Student: What is the starting design, and how does it sit on its target?

The target, a DUF2283 domain-containing protein from a Candidatus Pacearchaeota archaeon: MIKNETFMYDKDLDRLMIFNKLKADEKVYGSVNILNLTLDITTKNRIANIEIRDISEYLKSIDKDPTILNNMNSAKISIVQVRGGFLIQIVLAGLNKIEKIPYTIPTEEKILITA

The starting nanobody: QVQLQESGGGLVQPGGSLRLSCIASGRTDIIAVMGWFRQVPGKERTFVSGIRIYSGSTYYVNSVKGRFTISRDRAKNTVYLQMNSLKPEDTAVYYCAAYAYGGEDEYWGQGTQVTVSS

A model of the two together, with the target as the first chain:
Amino acid sequence: MIKNETFMYDKDLDRLMIFNKLKADEKVYGSVNILNLTLDITTKNRIANIEIRDISEYLKSIDKDPTILNNMNSAKISIVQVRGGFLIQIVLAGLNKIEKIPYTIPTEEKILITA
Amino acid sequence: QVQLQESGGGLVQPGGSLRLSCIASGRTDIIAVMGWFRQVPGKERTFVSGIRIYSGSTYYVNSVKGRFTISRDRAKNTVYLQMNSLKPEDTAVYYCAAYAYGGEDEYWGQGTQVTVSS
Repeated sequence: MIKNETFMYDKDLDRLMIFNKLKADEKVYGSVNILNLTLDITTKNRIANIEIRDISEYLKSIDKDPTILNNMNSAKISIVQVRGGFLIQIVLAGLNKIEKIPYTIPTEEKILITA
Repeated sequence: QVQLQESGGGLVQPGGSLRLSCIASGRTDIIAVMGWFRQVPGKERTFVSGIRIYSGSTYYVNSVKGRFTISRDRAKNTVYLQMNSLKPEDTAVYYCAAYAYGGEDEYWGQGTQVTVSS
């Protein structure tokens, strides 16, 4: 089990959490569930905590190295606006390795989402 | 600050059922996940089940899958653990836990005893 102030990986559950604390007067109003990722969206159009289930198996399924989970020192998100939605990248780093896990979120409206 | 109060423990025969409840009070708007841990004397607490409060996604340790069901009622700030097909190895003190968004704050109840014996 690897934990610091920004993330936690639970090997027994094969679950990665990336933490984002709520700001003052900020509440969760919606959730997105895409594949093995669940995230909550706030009233300030930010992403609260992110949960990625079965992450070692998912990394294998998209031809990425699951051993990065053993020695992570960083787990972050990156949000890029693309045509028809947003690309969210989960960026894992540790021991000279970087793995990026993309999730595409389709939307019909112009909604600016920040981490 | 968040306060947790468990209820519903007791003595039951093998194969029986119990339903645990955990009511959260205080700053419940900051709670991201709630769940249950259990502890046998002389051992550390171990995870049993959890639920994301907003989305309703659930998690179980393998030994309870198919037998235990976690659920929540957001309006009442309450989570439940329905425990069916109870076995003697389920005997433990069951603790409710809550985890705030941001991952730094965790809260625990006082525990409720579950005893499964013939």

Tutor: It has no reliably defined position on the target. All structures here are models, so every effect on binding is computed rather than measured. Residues are numbered sequentially along each chain, not by an antibody scheme, and each mutant is built from and compared with the current lead.

Student: What affinity change is expected with leucine in place of Ala32, in the binder's CDR1 loop, where no contacts are established?

Tutor: A predicted decrease. The placement stays uncertain, so contacts cannot explain it.

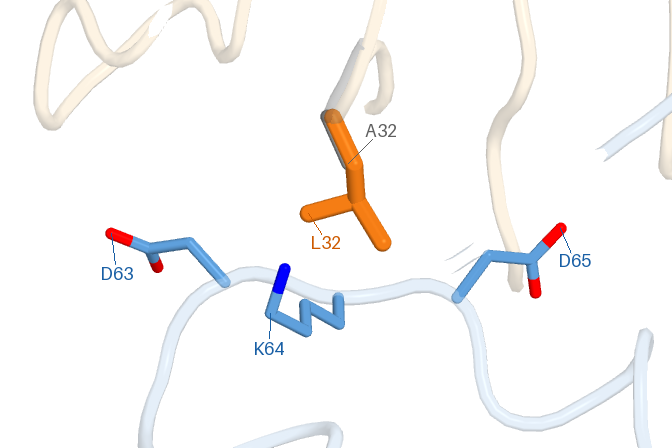
Leucine in place of Ala32 near target Asp63, Lys64 and Asp65, with the old binder laid onto the new pose; old side chains are gray, new ones orange and target residues blue. Throughout, dashed lines are the polar contacts of just the one model drawn; the discussion ignores those that don't recur across predictions.

Student: Does isoleucine in place of neighboring Val33, also without known partners, raise, lower or preserve binding?

Tutor: It is predicted to preserve it. One extra carbon leaves the pose unresolved.

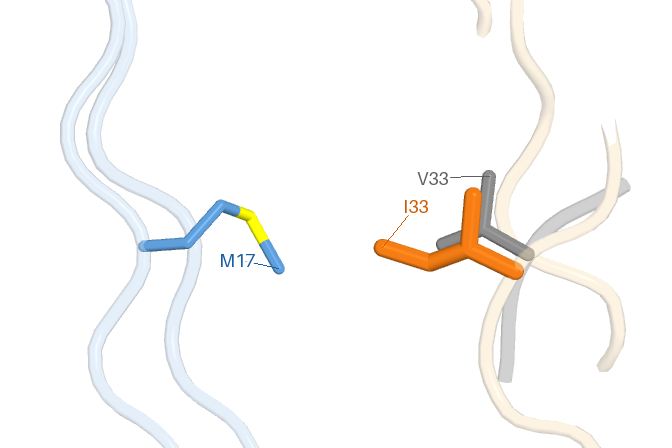
Isoleucine in place of Val33, with target Met17.

Student: Would serine in place of Ile30, another CDR1 residue with no defined contacts, make the binder worse or better?

Tutor: Better, in the prediction, and this becomes the current lead. A pose emerges, with Ser30 grazing target Leu22. So light a touch explains little; perhaps a small polar residue suits the loop better.

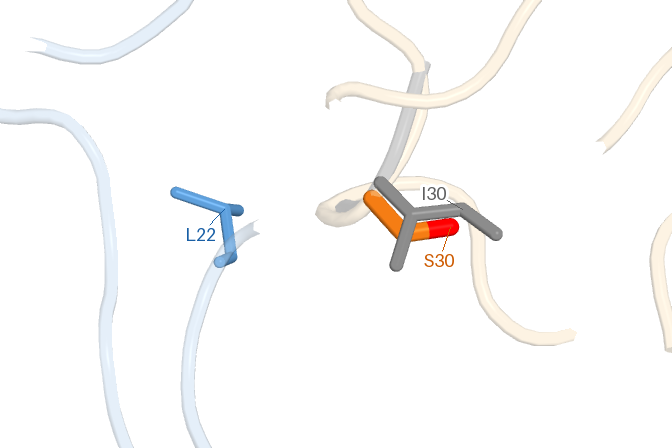
Serine in place of Ile30, with target Leu22.

Student: Binder Asp29 brushes target Leu22 and Lys27. With tryptophan in place of Asp29, is binding stronger or weaker?

Tutor: Much weaker, as modeled, and the pose becomes uncertain. The ring may be too bulky, or the negative charge near Lys27 may be missed.

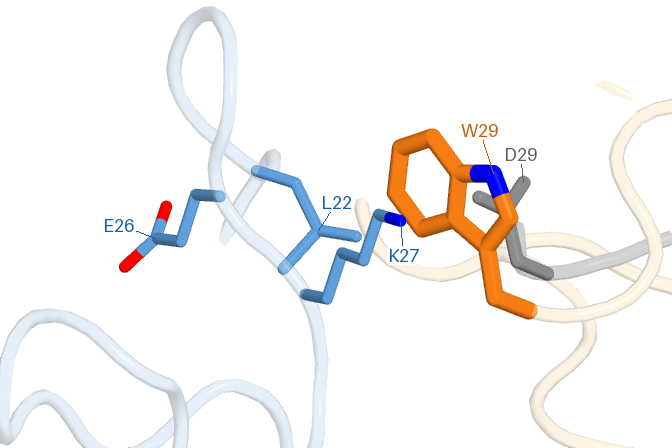
Tryptophan in place of Asp29, with target Leu22, Glu26 and Lys27.

Student: Take asparagine in place of both Ala32 and Tyr54, plus phenylalanine in place of Gly103. Ala32 grazes target Asn49, and CDR3's Gly103 grazes Lys3 and Phe19. CDR2's Tyr54 lies against target Val28, Tyr29 and Gly30, hydrogen-bonding to Tyr29's backbone. Should this combination be avoided?

Tutor: Yes, predicted binding drops sharply and no dependable pose remains. Losing Tyr54's broad ring is a plausible cause, but the three replacements cannot be separated.

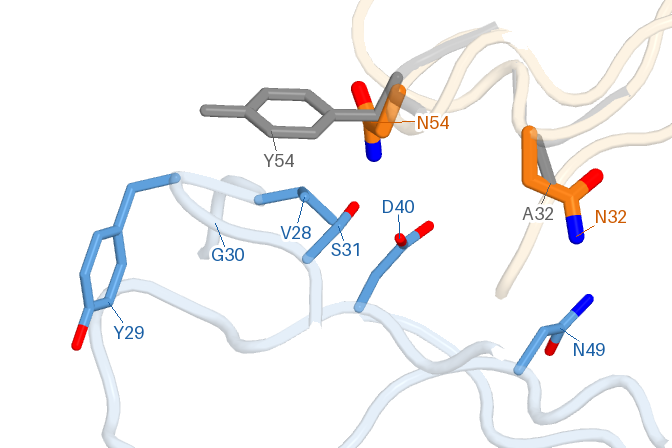
Asparagine in place of Tyr54 and Ala32, laid onto the earlier pose, with target Val28, Tyr29, Gly30 and Asn49.

Student: What change is expected with glycine in place of both Asp29 and Ser57? Asp29 has its light contacts with target Leu22 and Lys27, and CDR2's Ser57 just reaches target Asn33.

Tutor: A predicted decrease, with the placement again unclear. Two glycines may loosen the loops, and Asp29's charge is gone here too.

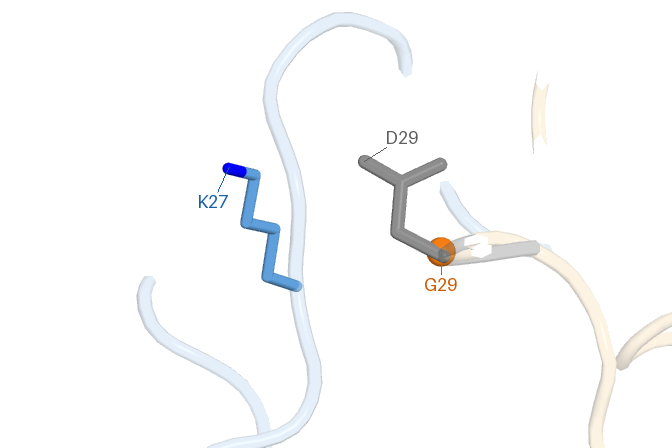
Glycine in place of Asp29, with target Lys27.

Student: In CDR3, Gly102 hydrogen-bonds through its backbone to target Asn49. What does methionine in place of Gly102 do to binding?

Tutor: It lowers it greatly in the model, which no longer settles on a pose. With its backbone so near the target, this position may lack room for a long side chain.

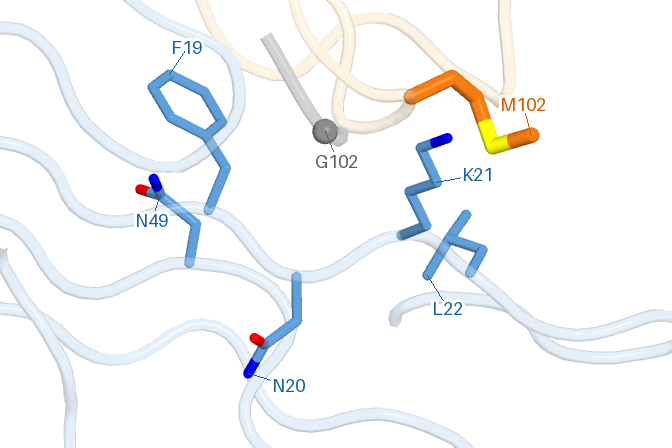
Methionine in place of Gly102, with target Phe19, Asn20, Lys21, Leu22 and Asn49.

Student: Binder Val33 has no consistent partner. Would tyrosine in place of Val33 be worse or better?

Tutor: Better, by prediction, and it joins the current lead. Tyr33 rests against target Met17, while binder Tyr54 gains contact with Ser31 and Tyr59 with Arg53. The ring probably spans a gap that valine and isoleucine cannot, and methionine's polarizable sulfur is a good partner for aromatics.

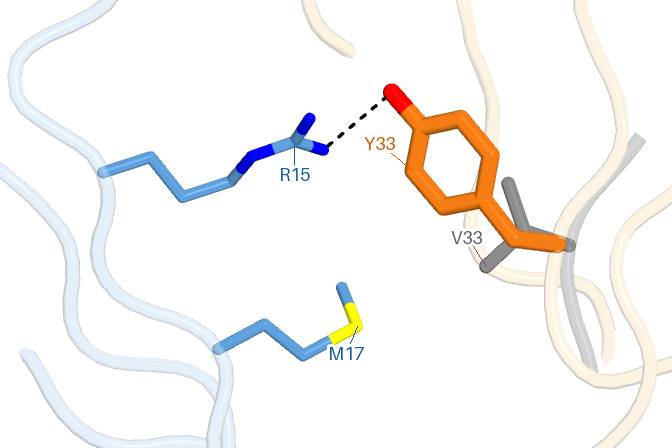
Tyrosine in place of Val33, with target Arg15 and Met17.

Student: Now serine in place of Tyr33, the residue against target Met17, with phenylalanine in place of CDR3's Glu104, which skims target Glu5. Stronger or weaker?

Tutor: Far weaker, as computed, with no clear pose. Giving up the ring on Met17 is a likely reason, though Phe104 may contribute.

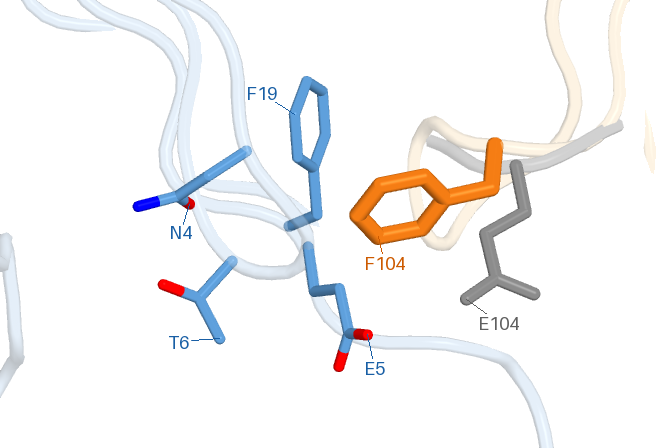
Phenylalanine in place of Glu104, with target Asn4, Glu5, Thr6 and Phe19.

Student: Binder Tyr54 now covers target Val28 through Ser31 and keeps its bond to Tyr29's backbone. Should arginine in place of Tyr54 be avoided?

Tutor: Yes, modeled binding falls steeply and the pose is lost. A flexible, charged chain probably cannot cover this stretch as a flat ring does.

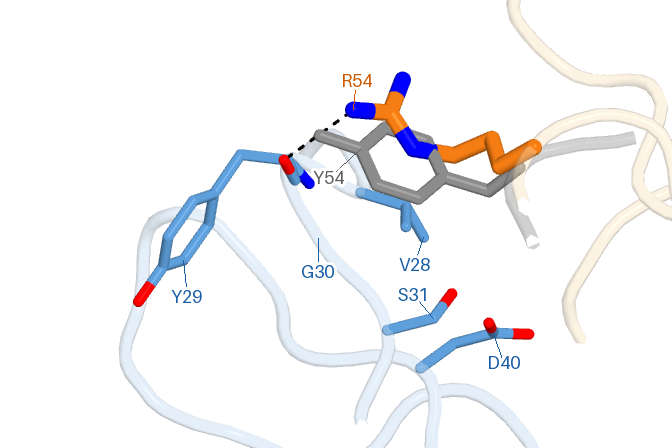
Arginine in place of Tyr54, with target Val28 through Ser31 and Asp40.

Student: And the expected change with tryptophan in place of Tyr54, on that same stretch?

Tutor: None to speak of in predicted affinity, so Tyr54 stays. Trp54 covers target Val28, Tyr29 and Gly30 without the hydrogen bond or the Ser31 contact. An aromatic face seems to matter more than that bond.

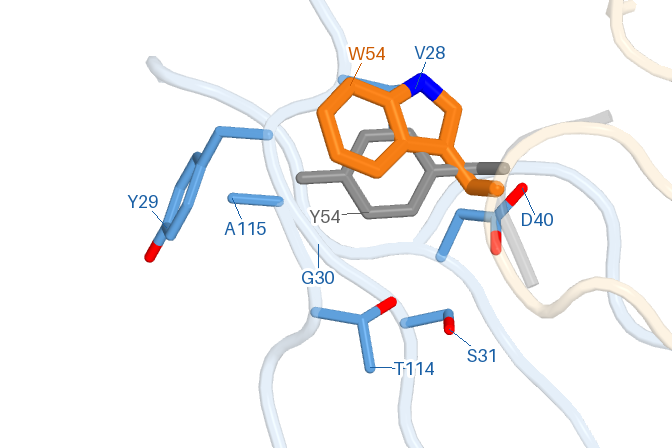
Tryptophan in place of Tyr54, with target Val28 through Ser31, Asp40, Thr114 and Ala115.

Student: CDR2's Tyr59 sits against target Arg15, Glu51 and Arg53, hydrogen-bonding to Glu51, while CDR3's Ala100 grazes Asn49. Does tryptophan in place of Tyr59, with glycine in place of Ala100, raise, lower or preserve binding?

Tutor: The pair raises predicted binding greatly, and both enter the current lead. Trp59 keeps those contacts and adds target Leu13; Gly100 brushes Phe19. Binder Phe37 now meets target Met1, and Tyr99 meets Lys3. Binder Arg52 bonds to Asn49's side chain instead of its backbone, while the Tyr54 contact with Ser31 and the Gly102 bond to Asn49 disappear. The interface seems to reseat, but neither replacement can be credited alone.

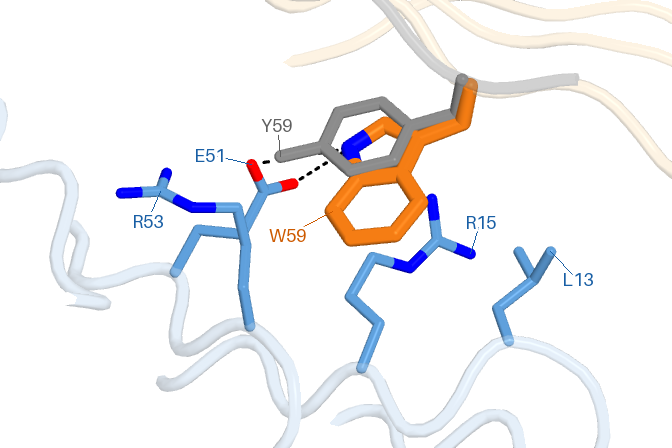
Tryptophan in place of Tyr59, with target Leu13, Arg15, Glu51 and Arg53.

Student: Consider tryptophan in place of Arg52, serine in place of Tyr99 and arginine in place of Tyr101. CDR2's Arg52 touches target Thr38, forms salt bridges with Asp40 and Glu51, and bonds to Asn49. In CDR3, Tyr99 lies on target Lys3 and Met8. Tyr101 nestles among target Leu22, Val28, Asp40, Ala48 and Asn49, with a hydrogen bond to Asp40 and a backbone pairing with Asn20. Worse or better?

Tutor: Much worse, in the prediction, with no trustworthy pose. Two well-packed rings and the charge matching two target acids go at once, so any of these losses could be responsible.

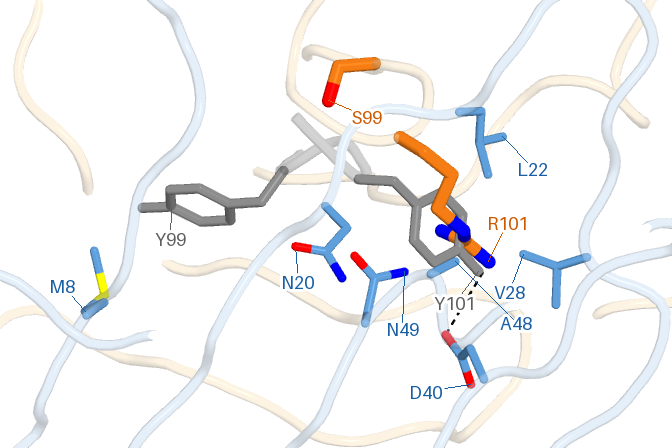
Arginine in place of Tyr101 and serine in place of Tyr99, with target Met8, Asn20, Leu22, Val28, Asp40, Ala48 and Asn49.

Student: CDR2's Ser55 lightly touches target Ser31 and Thr38. Is binding stronger or weaker with alanine in place of Ser55?

Tutor: Neither; it is predicted to be about equal, and Ser55 stays. Alanine makes the same faint contacts, suggesting that the hydroxyl adds little.

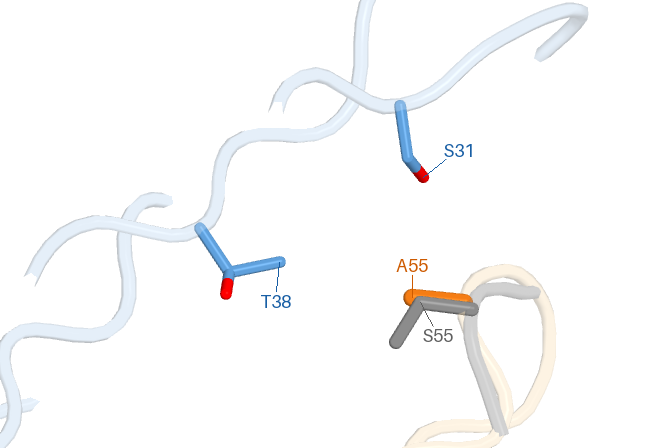
Alanine in place of Ser55, with target Ser31 and Thr38.

Student: Next come threonine in place of Ile31, methionine in place of Ala32 and tyrosine in place of Trp59. Ile31 has no regular partner, Ala32 grazes target Asn49, and Trp59 contacts Leu13, Arg15, Glu51 and Arg53. Should these be avoided?

Tutor: No, they boost predicted binding, and all three pass into the current lead. Thr31 still lacks a steady contact, and Tyr59 keeps Leu13, Arg15 and the Glu51 bond but loses Arg53. Met32 fits against target Met17, Phe19 and Asn49. Filling that largely hydrophobic patch may explain the gain, though it is not isolated. Leucine here was unfavorable, but in a design with no settled pose.

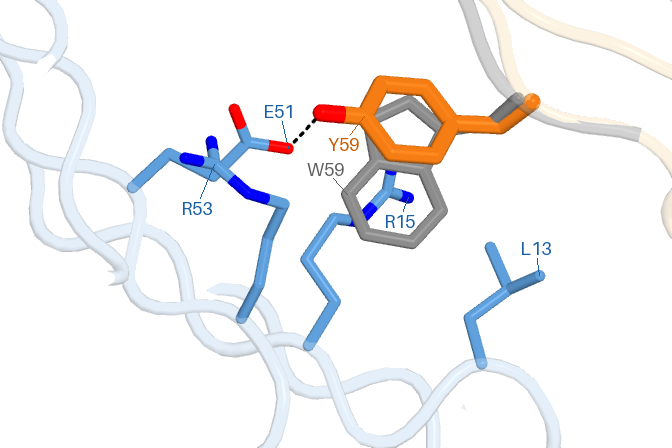
Tyrosine in place of Trp59, with target Leu13, Arg15, Glu51 and Arg53.

Student: What change is expected from arginine in place of Tyr33, threonine in place of Ser55 and phenylalanine in place of Tyr101? Tyr33 now touches target Met8, Arg15 and Met17 and hydrogen-bonds to Arg15. Ser55 still skims Ser31 and Thr38, and Tyr101 holds its pocket and its bond to Asp40.

Tutor: A large predicted decrease, leaving the placement undefined. Arg33 could repel target Arg15, and Phe101 lacks the hydroxyl for Asp40, but the individual effects are unknown.

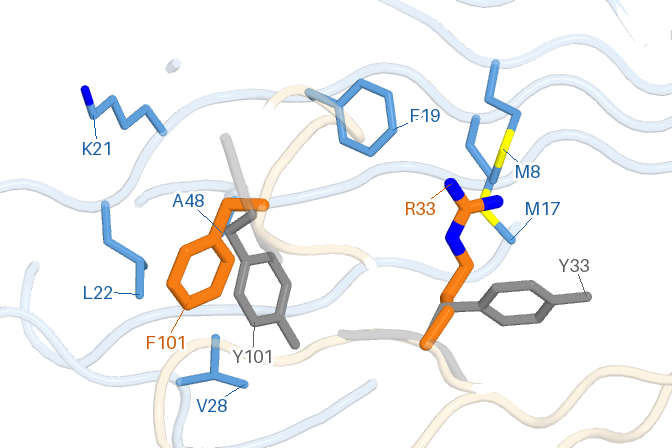
Phenylalanine in place of Tyr101 and arginine in place of Tyr33, laid onto the earlier pose, with target Met8, Met17, Phe19, Leu22, Val28 and Ala48.

Student: Does asparagine in place of Tyr101 alone, in that pocket beside target Leu22, Val28 and Asp40, raise, lower or preserve binding?

Tutor: It lowers predicted binding severely, and the pose does not hold. Asparagine can hydrogen-bond, but is probably too short and polar to fill the pocket and reach Asp40.

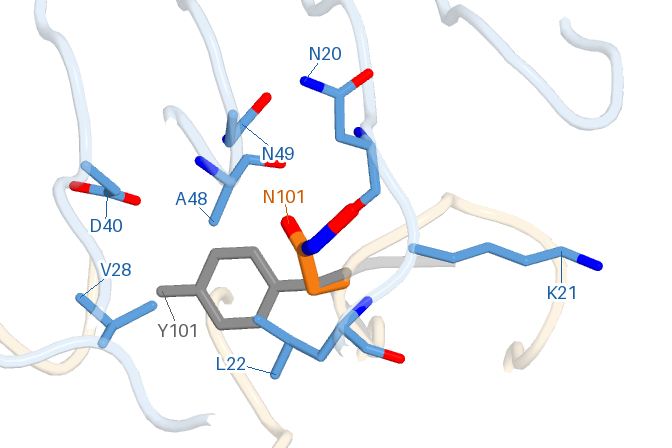
Asparagine in place of Tyr101, with target Asn20, Leu22, Val28, Asp40, Ala48 and Asn49.

Student: Which design comes out best overall?

Tutor: The one carrying Ser30, Thr31, Met32, Tyr33 and Gly100, with position 59 back to tyrosine. It has a confidently modeled interface and is predicted to bind far better than the start.

Its sequence: QVQLQESGGGLVQPGGSLRLSCIASGRTDSTMYMGWFRQVPGKERTFVSGIRIYSGSTYYVNSVKGRFTISRDRAKNTVYLQMNSLKPEDTAVYYCAAYGYGGEDEYWGQGTQVTVSS

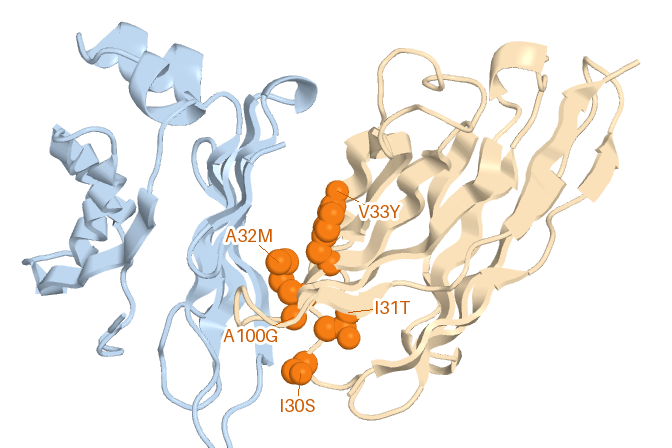
The final complex, with the target pale blue, the binder pale orange and side chains that differ from the start as orange spheres.

Student: So what does this target want from a binder?

Tutor: The predictions favor aromatic rings spread over its strands: tyrosine at binder position 101 between target Leu22, Val28 and Asp40; tyrosine at 33 on Met8, Arg15 and Met17; tyrosine or tryptophan at 54 along Val28 to Gly30; and either ring at 59 by Leu13, Arg15 and Glu51. Binder Met32 covers target Met17 and Phe19, Tyr99 covers Lys3 and Met8, and framework Phe37 and Phe47 meet Met1 and Leu13.

The model also pairs charges, though none is tested alone: binder Arg52 with target Asp40 and Glu51, Glu104 with Lys21, and Glu106 with Lys3. Small residues accompany the best predictions at binder positions 30, 100, 102 and 103, with Gly103's backbone bonding to target Lys3 and Glu5. The predictions argue against bulk at 29 or 102, and against trading the rings at 33, 54 or 101 for small polar or positively charged side chains.